A binder for this site on the BSD domain-containing protein from Candidatus Campbellbacteria faces a mixed chemical problem. The largely helical surface sets oily side chains, which favour burial, among charged ones, which need water or a polar partner. The binder here is a 125-residue nanobody. Every structure and binding effect described is computed, not measured.

Target sequence: MKKQMTEIKIKNFLDDIKISHDAKDFWTRIAGKLSPEEIEAFIILKKENPQDLVRAIEILMRREKALLGKDTKTLKEIFEEEKNMFKDLI

Starting nanobody: QVQLQESGGGLVQAGGSLRLSCAASGHIEYITAIGWFRQAPGKEREFVGAIRWLFHFTSYADSVKDRFTISRDNAKNTVYLEMNNLKPEDTAVYYCAASLGIGFGVRDSDLYDYWGQGTQVTVSS

Folding the sequences together gives this model.
Amino acid sequence: MKKQMTEIKIKNFLDDIKISHDAKDFWTRIAGKLSPEEIEAFIILKKENPQDLVRAIEILMRREKALLGKDTKTLKEIFEEEKNMFKDLI
Amino acid sequence: QVQLQESGGGLVQAGGSLRLSCAASGHIEYITAIGWFRQAPGKEREFVGAIRWLFHFTSYADSVKDRFTISRDNAKNTVYLEMNNLKPEDTAVYYCAASLGIGFGVRDSDLYDYWGQGTQVTVSS
Repeated sequence: MKKQMTEIKIKNFLDDIKISHDAKDFWTRIAGKLSPEEIEAFIILKKENPQDLVRAIEILMRREKALLGKDTKTLKEIFEEEKNMFKDLI
Repeated sequence: QVQLQESGGGLVQAGGSLRLSCAASGHIEYITAIGWFRQAPGKEREFVGAIRWLFHFTSYADSVKDRFTISRDNAKNTVYLEMNNLKPEDTAVYYCAASLGIGFGVRDSDLYDYWGQGTQVTVSS
């Protein structure tokens, strides 16, 4: 079914993308936690604009670091970046 | 610390529409997702839908898909649940909830750190 095929593809999702080893490790940690709708959105993003996929993953990594460090300034910056970056997506 | 306030609930006849609002205040820079949940008397709280800040991802329970729409007003820090073609089985207290973490698994109530007080929606036949 669609879910099973999506889960299989998600394991290798970044193999053909030029992105850091840290980003691939991050993806491995979070991919199993994504909802089907979140998985589909990442698939669409990769098809439409792989550079936007890279930026999205890097934003998520940066957010995780800021949350762990309780870096309020960085969290506010990321919040504004997300509002502007994807407001017209789809 | 985040505070959430639902509004827009009420009594509506089957086939009708309502729009619920979830206004967020406080340290809103930490919010990664807003979810909507509902609980009917004698039943467990169930997922209705959610929107994630990154990409404005929306997810919906199968029972409400194509009838309910979640949207976000960034300027007002408010999330809306537009409910169309309402059915008696949609009768419940509706809660909005906010996740302050990494924001994955939006269907899971354990993702959400802050919850509103709820607003009653009653759909008469």

Numbering runs sequentially along each chain and follows no antibody scheme. Each trial makes substitutions in the current lead, initially the starting nanobody.

## Trial 1: CDR1 position 30

Binder Tyr30 hydrogen-bonds to target Thr72, rests against Leu75 and bonds to Arg63 through its backbone. Is p.Tyr30Ala likely to harm binding?

Prediction: No, likely neutral, and the lead is unchanged. Ala30 only grazes target Arg63 and Leu75, while binder Glu29 gains contact with target Phe79. The tyrosine ring appears dispensable despite its contacts.

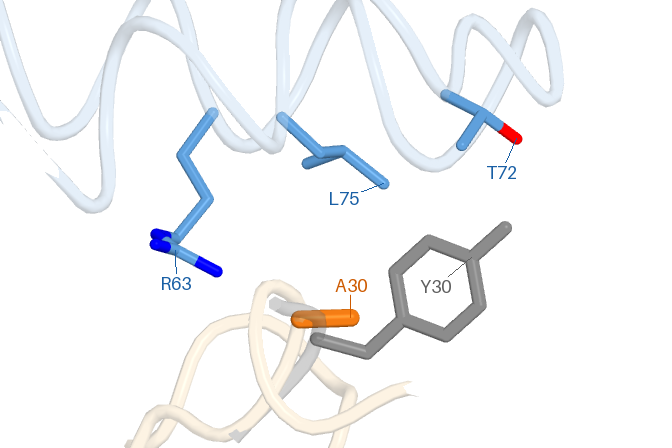
The p.Tyr30Ala site, with the old side chain gray, the new one orange, and target Arg63, Thr72 and Leu75 blue. Throughout, dashed lines are the polar contacts of just the one model drawn; the text goes by what most predictions agree on, which may be fewer bonds.

## Trial 2: CDR2 position 53

Binder Trp53 lies against target Phe79. Is binding lower or higher after p.Trp53Phe?

Prediction: Higher, and this variant becomes the current lead. Phe53 merely brushes target Glu82, while binder Glu29 now meets target Phe79. The smaller ring may let its neighbours settle better, but that contact also appeared with p.Tyr30Ala and cannot alone explain the gain.

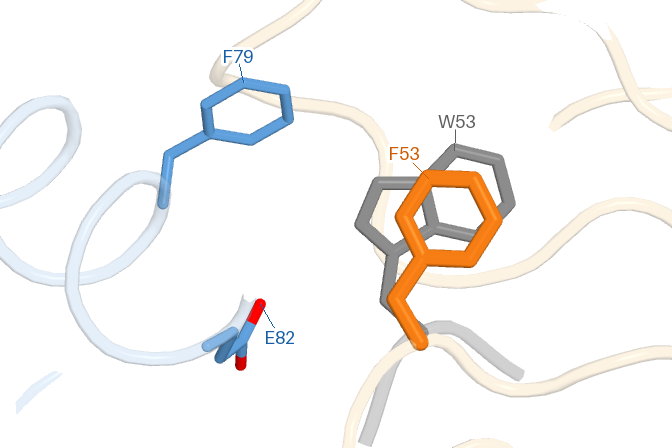
The p.Trp53Phe site with target Phe79 and Glu82.

## Trial 3: CDR2 position 55

Binder Phe55 contacts target Leu45, Asp52, Ala56 and Met85. How would you characterise the effect of p.Phe55Leu?

Prediction: Neutral, with modelled binding essentially unaltered, so Phe55 stays. Leu55 keeps only target Leu45, but binder Phe57 gains target Glu38 and binder Ile102 gains target Phe26. These adjustments may offset the smaller hydrophobic side chain.

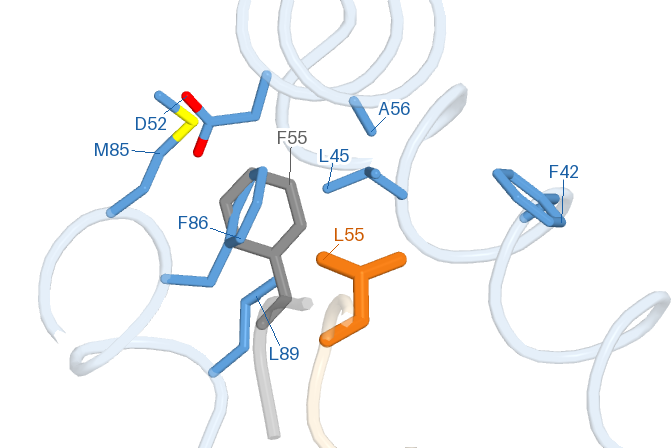
The p.Phe55Leu site with target residues including Leu45, Asp52, Ala56 and Met85.

## Trial 4: CDR1 position 28

Binder Ile28 sits against target Phe79. Which binds more tightly, the p.Ile28Ser variant or the current lead?

Prediction: The current lead, by a wide computed margin, and it is retained. The variant cannot be placed reliably on the target. Small, polar serine probably fails to cover the aromatic ring as isoleucine does.

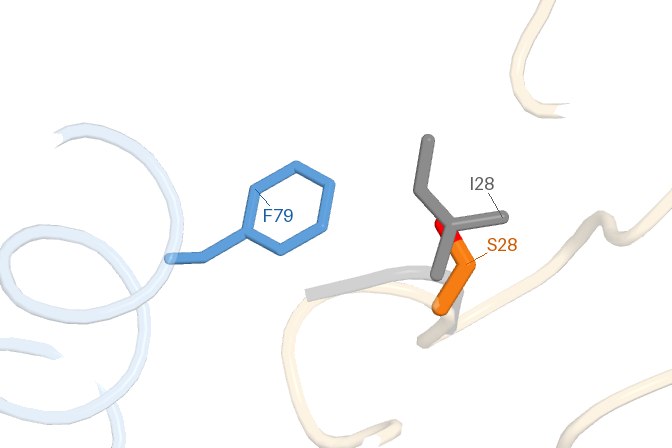
The p.Ile28Ser site with target Phe79.

## Trial 5: CDR3 position 100

Binder Leu100 only skims target Leu67. What is the binding consequence of p.Leu100Ser?

Prediction: Essentially unaltered binding, so the lead stands. Ser100 also skims Leu67, suggesting that leucine buries little here. Elsewhere, contacts are exchanged: binder Phe55, for example, trades target Met85 for Phe42.

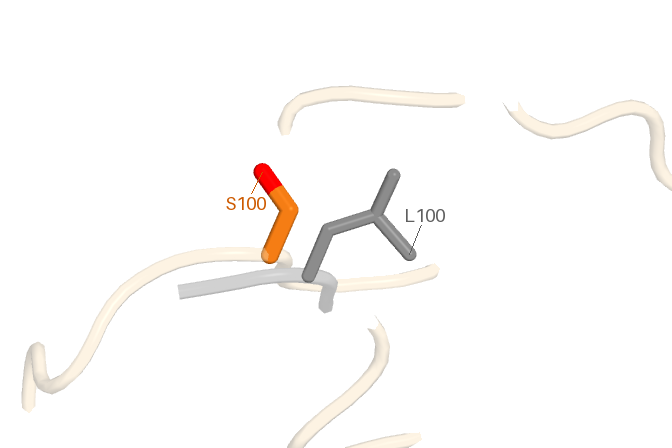
The p.Leu100Ser site, with no target residue close enough to draw.

## Trial 6: Positions 32, 55 and 106

In CDR1, binder Thr32 contacts target Arg63. In CDR2, Phe55 meets target Leu45, Asp52, Ala56 and Met85, and in CDR3, Val106 grazes target Ser35 and Glu38. Is p.Thr32Ser/p.Phe55Leu/p.Val106Leu likely to harm binding?

Prediction: No, likely beneficial, and all three substitutions enter the current lead. Ser32 brushes target Arg63, Leu55 lies against target Phe42 and Leu45, and Leu106 grazes target Glu38. Binder Tyr30 gains a backbone hydrogen bond to target Arg63, and binder Glu29 reaches target Thr72, so CDR1 may sit better. No single substitution can be credited, and p.Phe55Leu alone was neutral.

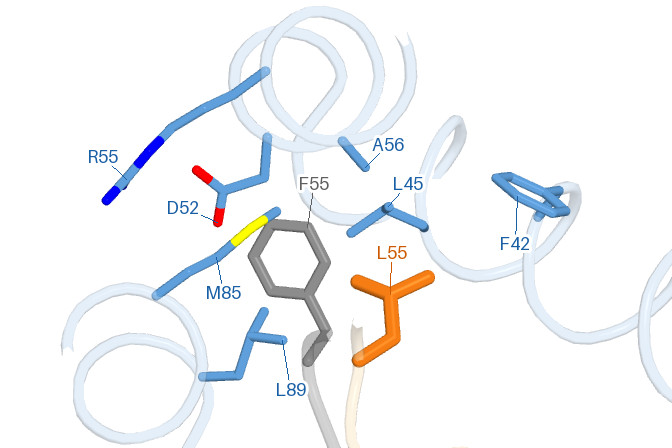
The p.Phe55Leu site in this combination, with target residues including Phe42, Leu45, Ala56 and Met85.

## Trial 7: CDR2 positions 53, 55 and 59

Binder Phe53 and Ser59 lightly touch target Glu82 and Glu37, respectively, while binder Leu55 rests on target Phe42 and Leu45. Is binding lower or higher after p.Phe53Ile/p.Leu55Asn/p.Ser59Thr?

Prediction: Far lower, and the set is discarded. No dependable bound arrangement emerges. Placing asparagine's polar amide among oily residues is a plausible cause, but none of these substitutions is tested alone.

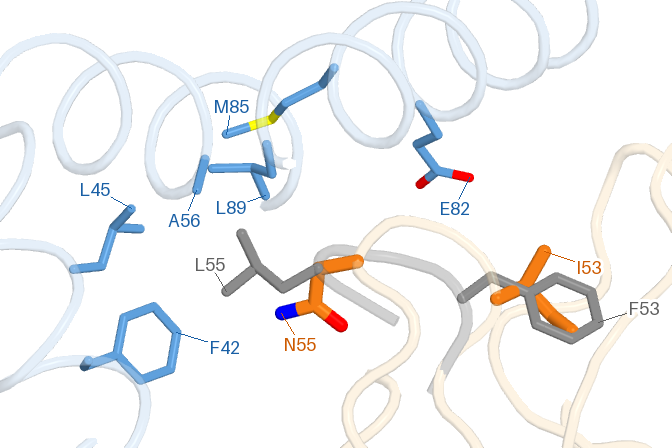
The p.Phe53Ile/p.Leu55Asn sites, with the variant laid onto the earlier design's pose near target Phe42, Leu45 and Glu82.

## Trial 8: CDR3 position 100

Binder Leu100 makes glancing contact with target Arg63 and Leu67. How would you characterise the effect of p.Leu100Lys?

Prediction: Neutral, with expected binding about the same, so leucine remains. Lys100 keeps both faint contacts. Its charge can probably stay in water, away from the target's arginine.

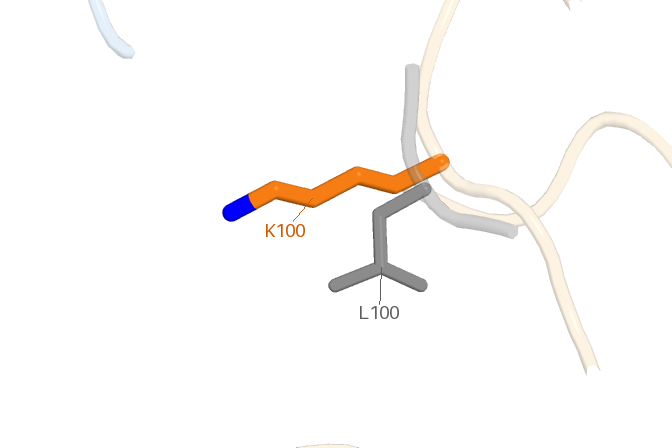
The p.Leu100Lys site, with no target residue within drawing range.

## Trial 9: CDR3 position 100

Binder Leu100 still just reaches target Arg63 and Leu67. Which binds more tightly, the p.Leu100Trp variant or the current lead?

Prediction: Neither; they look equivalent in the model, and the lead is kept. Even tryptophan only brushes the same residues. Together with serine and lysine, this suggests a largely exposed side chain.

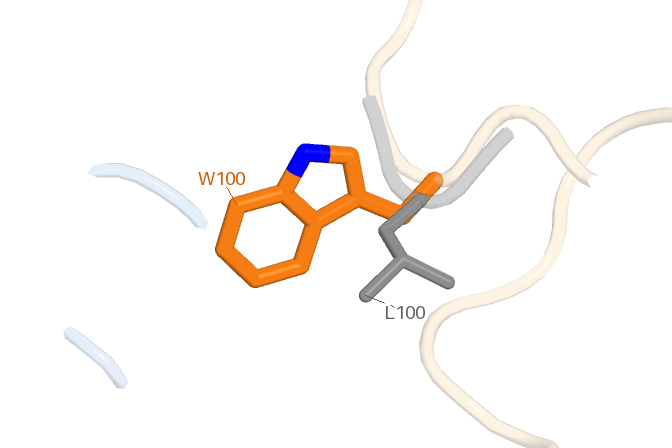
The p.Leu100Trp site, with no target residue near enough to show.

## Trial 10: CDR3 position 102

Binder Ile102 contacts target Phe26, Arg63 and Glu64. What is the binding consequence of p.Ile102Tyr?

Prediction: Enhanced binding, and Tyr102 joins the current lead. It nestles against target Phe26, Ile30, Lys33, Leu60 and Glu64, and hydrogen-bonds to Glu64. Tyrosine probably suits this patch by offering a ring to the nonpolar surface and a hydroxyl to the carboxylate.

The backbones of binder Leu100 and Gly101 now bond to target Arg63, and binder Ser59 bonds to target Glu37. In exchange, binder Glu29 loses its backbone bond to target Arg63, and binder Arg52 its salt bridge with target Glu38.

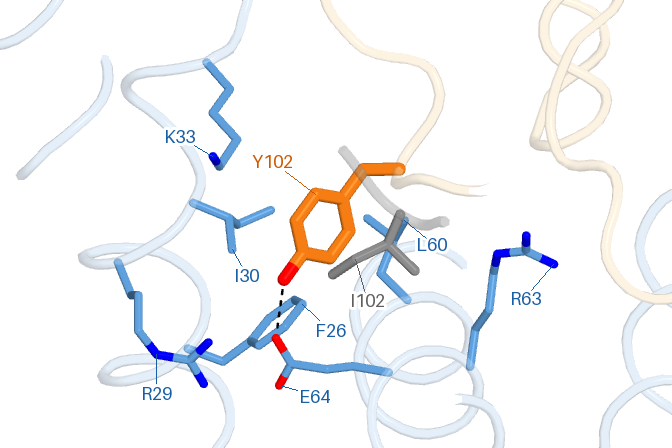
The p.Ile102Tyr site with target residues including Phe26, Ile30, Lys33, Leu60 and Glu64.

## Trial 11: CDR3 position 104

Binder Phe104 lies among target Ile30, Lys33, Leu34, Phe42 and Leu60. Is p.Phe104Ser likely to harm binding?

Prediction: Yes, likely very harmful, so Phe104 stays. Ser104 retains only a faint touch on target Lys33, and binder Tyr102 loses target Phe26. Removing the ring probably leaves a hydrophobic hollow unfilled.

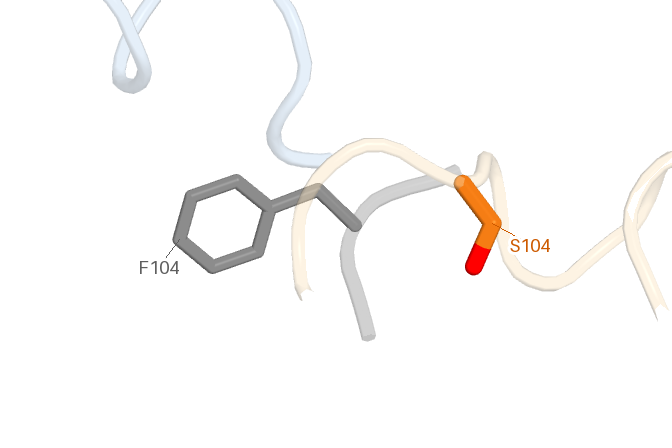
The p.Phe104Ser site, with the old binder laid onto the new pose and no target residue close enough to draw.

## Trial 12: CDR2 position 57

Binder Phe57 covers target Glu37, Glu38 and Ala41. Is binding lower or higher after p.Phe57Val?

Prediction: Lower, and the lead is unchanged. Val57 keeps both glutamates but misses Ala41, and binder Leu55 loses target Ala56. Valine seems too short to span this stretch of helix.

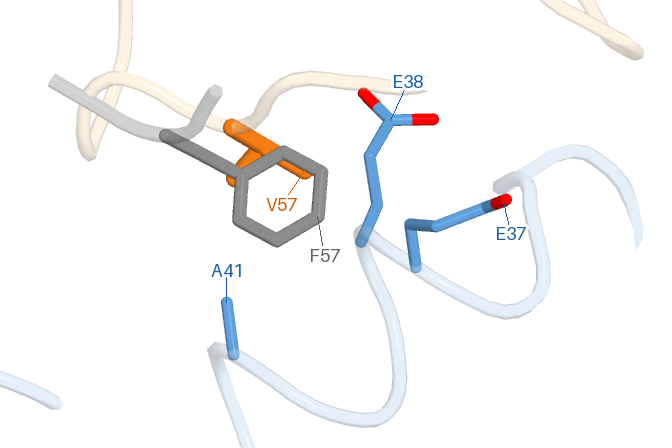
The p.Phe57Val site with target Glu37, Glu38 and Ala41.

## Trial 13: CDR3 position 101

Binder Gly101 hydrogen-bonds through its backbone to target Arg63. How would you characterise the effect of p.Gly101Thr?

Prediction: Strongly unfavourable; modelled binding suffers greatly, and glycine is kept. Thr101 loses that bond and only grazes target Leu67, while binder Tyr102 loses target Phe26. A branched side chain may prevent the backbone shape that glycine allows.

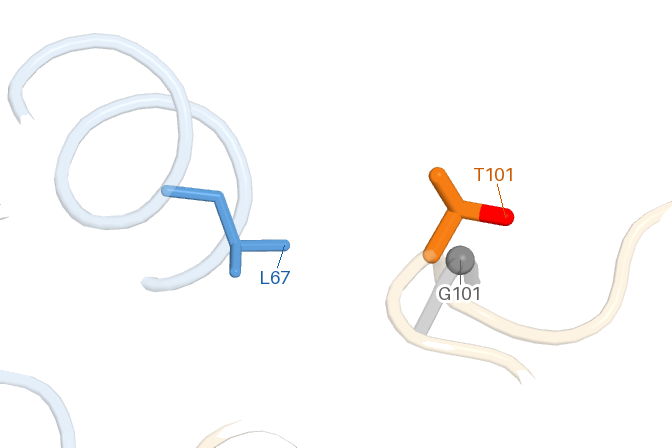
The p.Gly101Thr site with target Leu67.

## Trial 14: Positions 28, 57 and 104

Binder Ile28 contacts target Phe79, binder Phe57 covers target Glu37, Glu38 and Ala41, and binder Phe104 occupies the patch around target Ile30 and Phe42. Which binds more tightly, the p.Ile28Thr/p.Phe57Val/p.Phe104Ser variant or the current lead?

Prediction: The current lead does, and it stays. Thr28 has no lasting contact, Val57 misses target Ala41, and Ser104 only skims target Lys33. Lost hydrophobic contact is the likely cause. The contacts do not explain why the predicted loss is milder than with p.Phe104Ser alone.

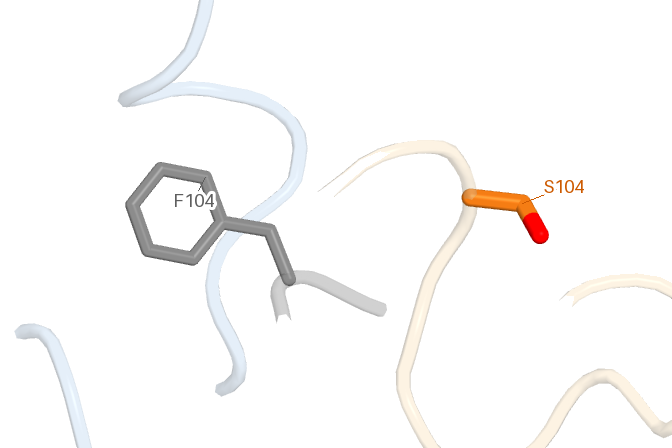
The p.Phe104Ser site in this combination, with the old binder laid onto the new pose and no target residue within drawing range.

## Trial 15: CDR3 position 103

Binder Gly103 makes only slight contact with target Glu38. What is the binding consequence of p.Gly103Val?

Prediction: Greatly reduced binding, so the substitution is dropped. Val103 finds no stable partner, binder Gly101 loses its bond to target Arg63, and binder Leu55 leaves target Phe42. Glycine may matter here for the turn it permits between binder Tyr102 and Phe104.

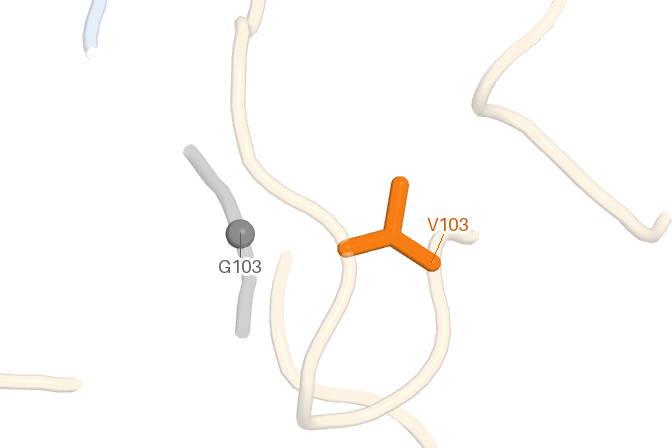
The p.Gly103Val site, with the old binder laid onto the new pose and no target residue near enough to show.

## Trial 16: CDR2 position 56

Binder His56 rests against target Phe86. Is p.His56Gly likely to harm binding?

Prediction: Yes, likely very harmful, and histidine is retained. Gly56 hardly reaches Phe86. Hydrogen bonds also vanish from binder Ser59 to target Glu37 and from binder Leu100 and Gly101 to target Arg63. Losing the ring and loosening the loop may unsettle the wider interface.

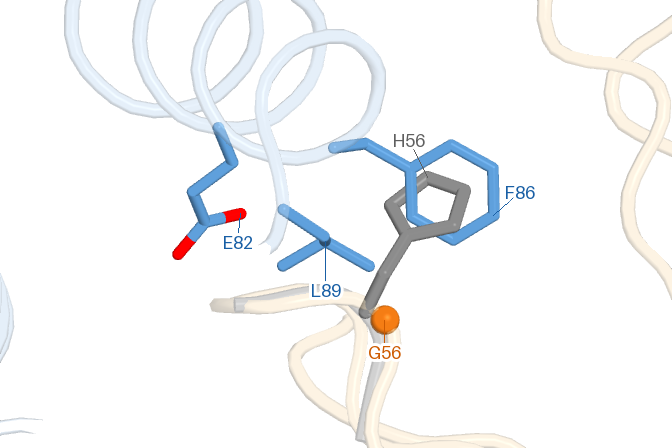
The p.His56Gly site with target Glu82, Phe86 and Leu89.

## The resulting design

The best design overall is the lead from trial 10, carrying p.Thr32Ser/p.Trp53Phe/p.Phe55Leu/p.Ile102Tyr/p.Val106Leu. It is predicted to bind far better than the starting nanobody, and its interface is modelled with confidence.

Final sequence: QVQLQESGGGLVQAGGSLRLSCAASGHIEYISAIGWFRQAPGKEREFVGAIRFLLHFTSYADSVKDRFTISRDNAKNTVYLEMNNLKPEDTAVYYCAASLGYGFGLRDSDLYDYWGQGTQVTVSS

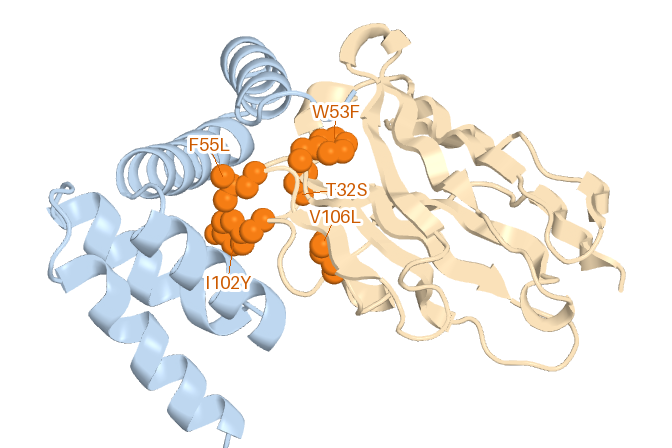
The whole final complex, with the target pale blue, the binder pale orange and side chains that differ from the start as orange spheres.

## What this target wants

The predictions favour aromatic rings alternating with glycines in the binder's CDR3. Tyr102 combines nonpolar contact with a hydrogen bond to target Glu64, Phe104 covers the patch around target Ile30 and Phe42, and binder Gly101 and Gly103 probably let the loop position both rings.

In CDR2, they favour phenylalanine over tryptophan at 53, a hydrophobic leucine or phenylalanine at 55, and the rings of His56 and Phe57. In CDR1, they favour Ile28 against target Phe79. Binder Leu54, against target Ala56, Ile59 and Leu60, and binder Arg107, salt-bridged to target Glu37, also belong to the modelled interface but are untested.

Binder positions 30 and 100 tolerate the substitutions tried, without predicted gain. The changes to avoid, on these predictions, are serine at 28 or 104, removal of the ring at 56 or 57, and branched side chains at 101 or 103.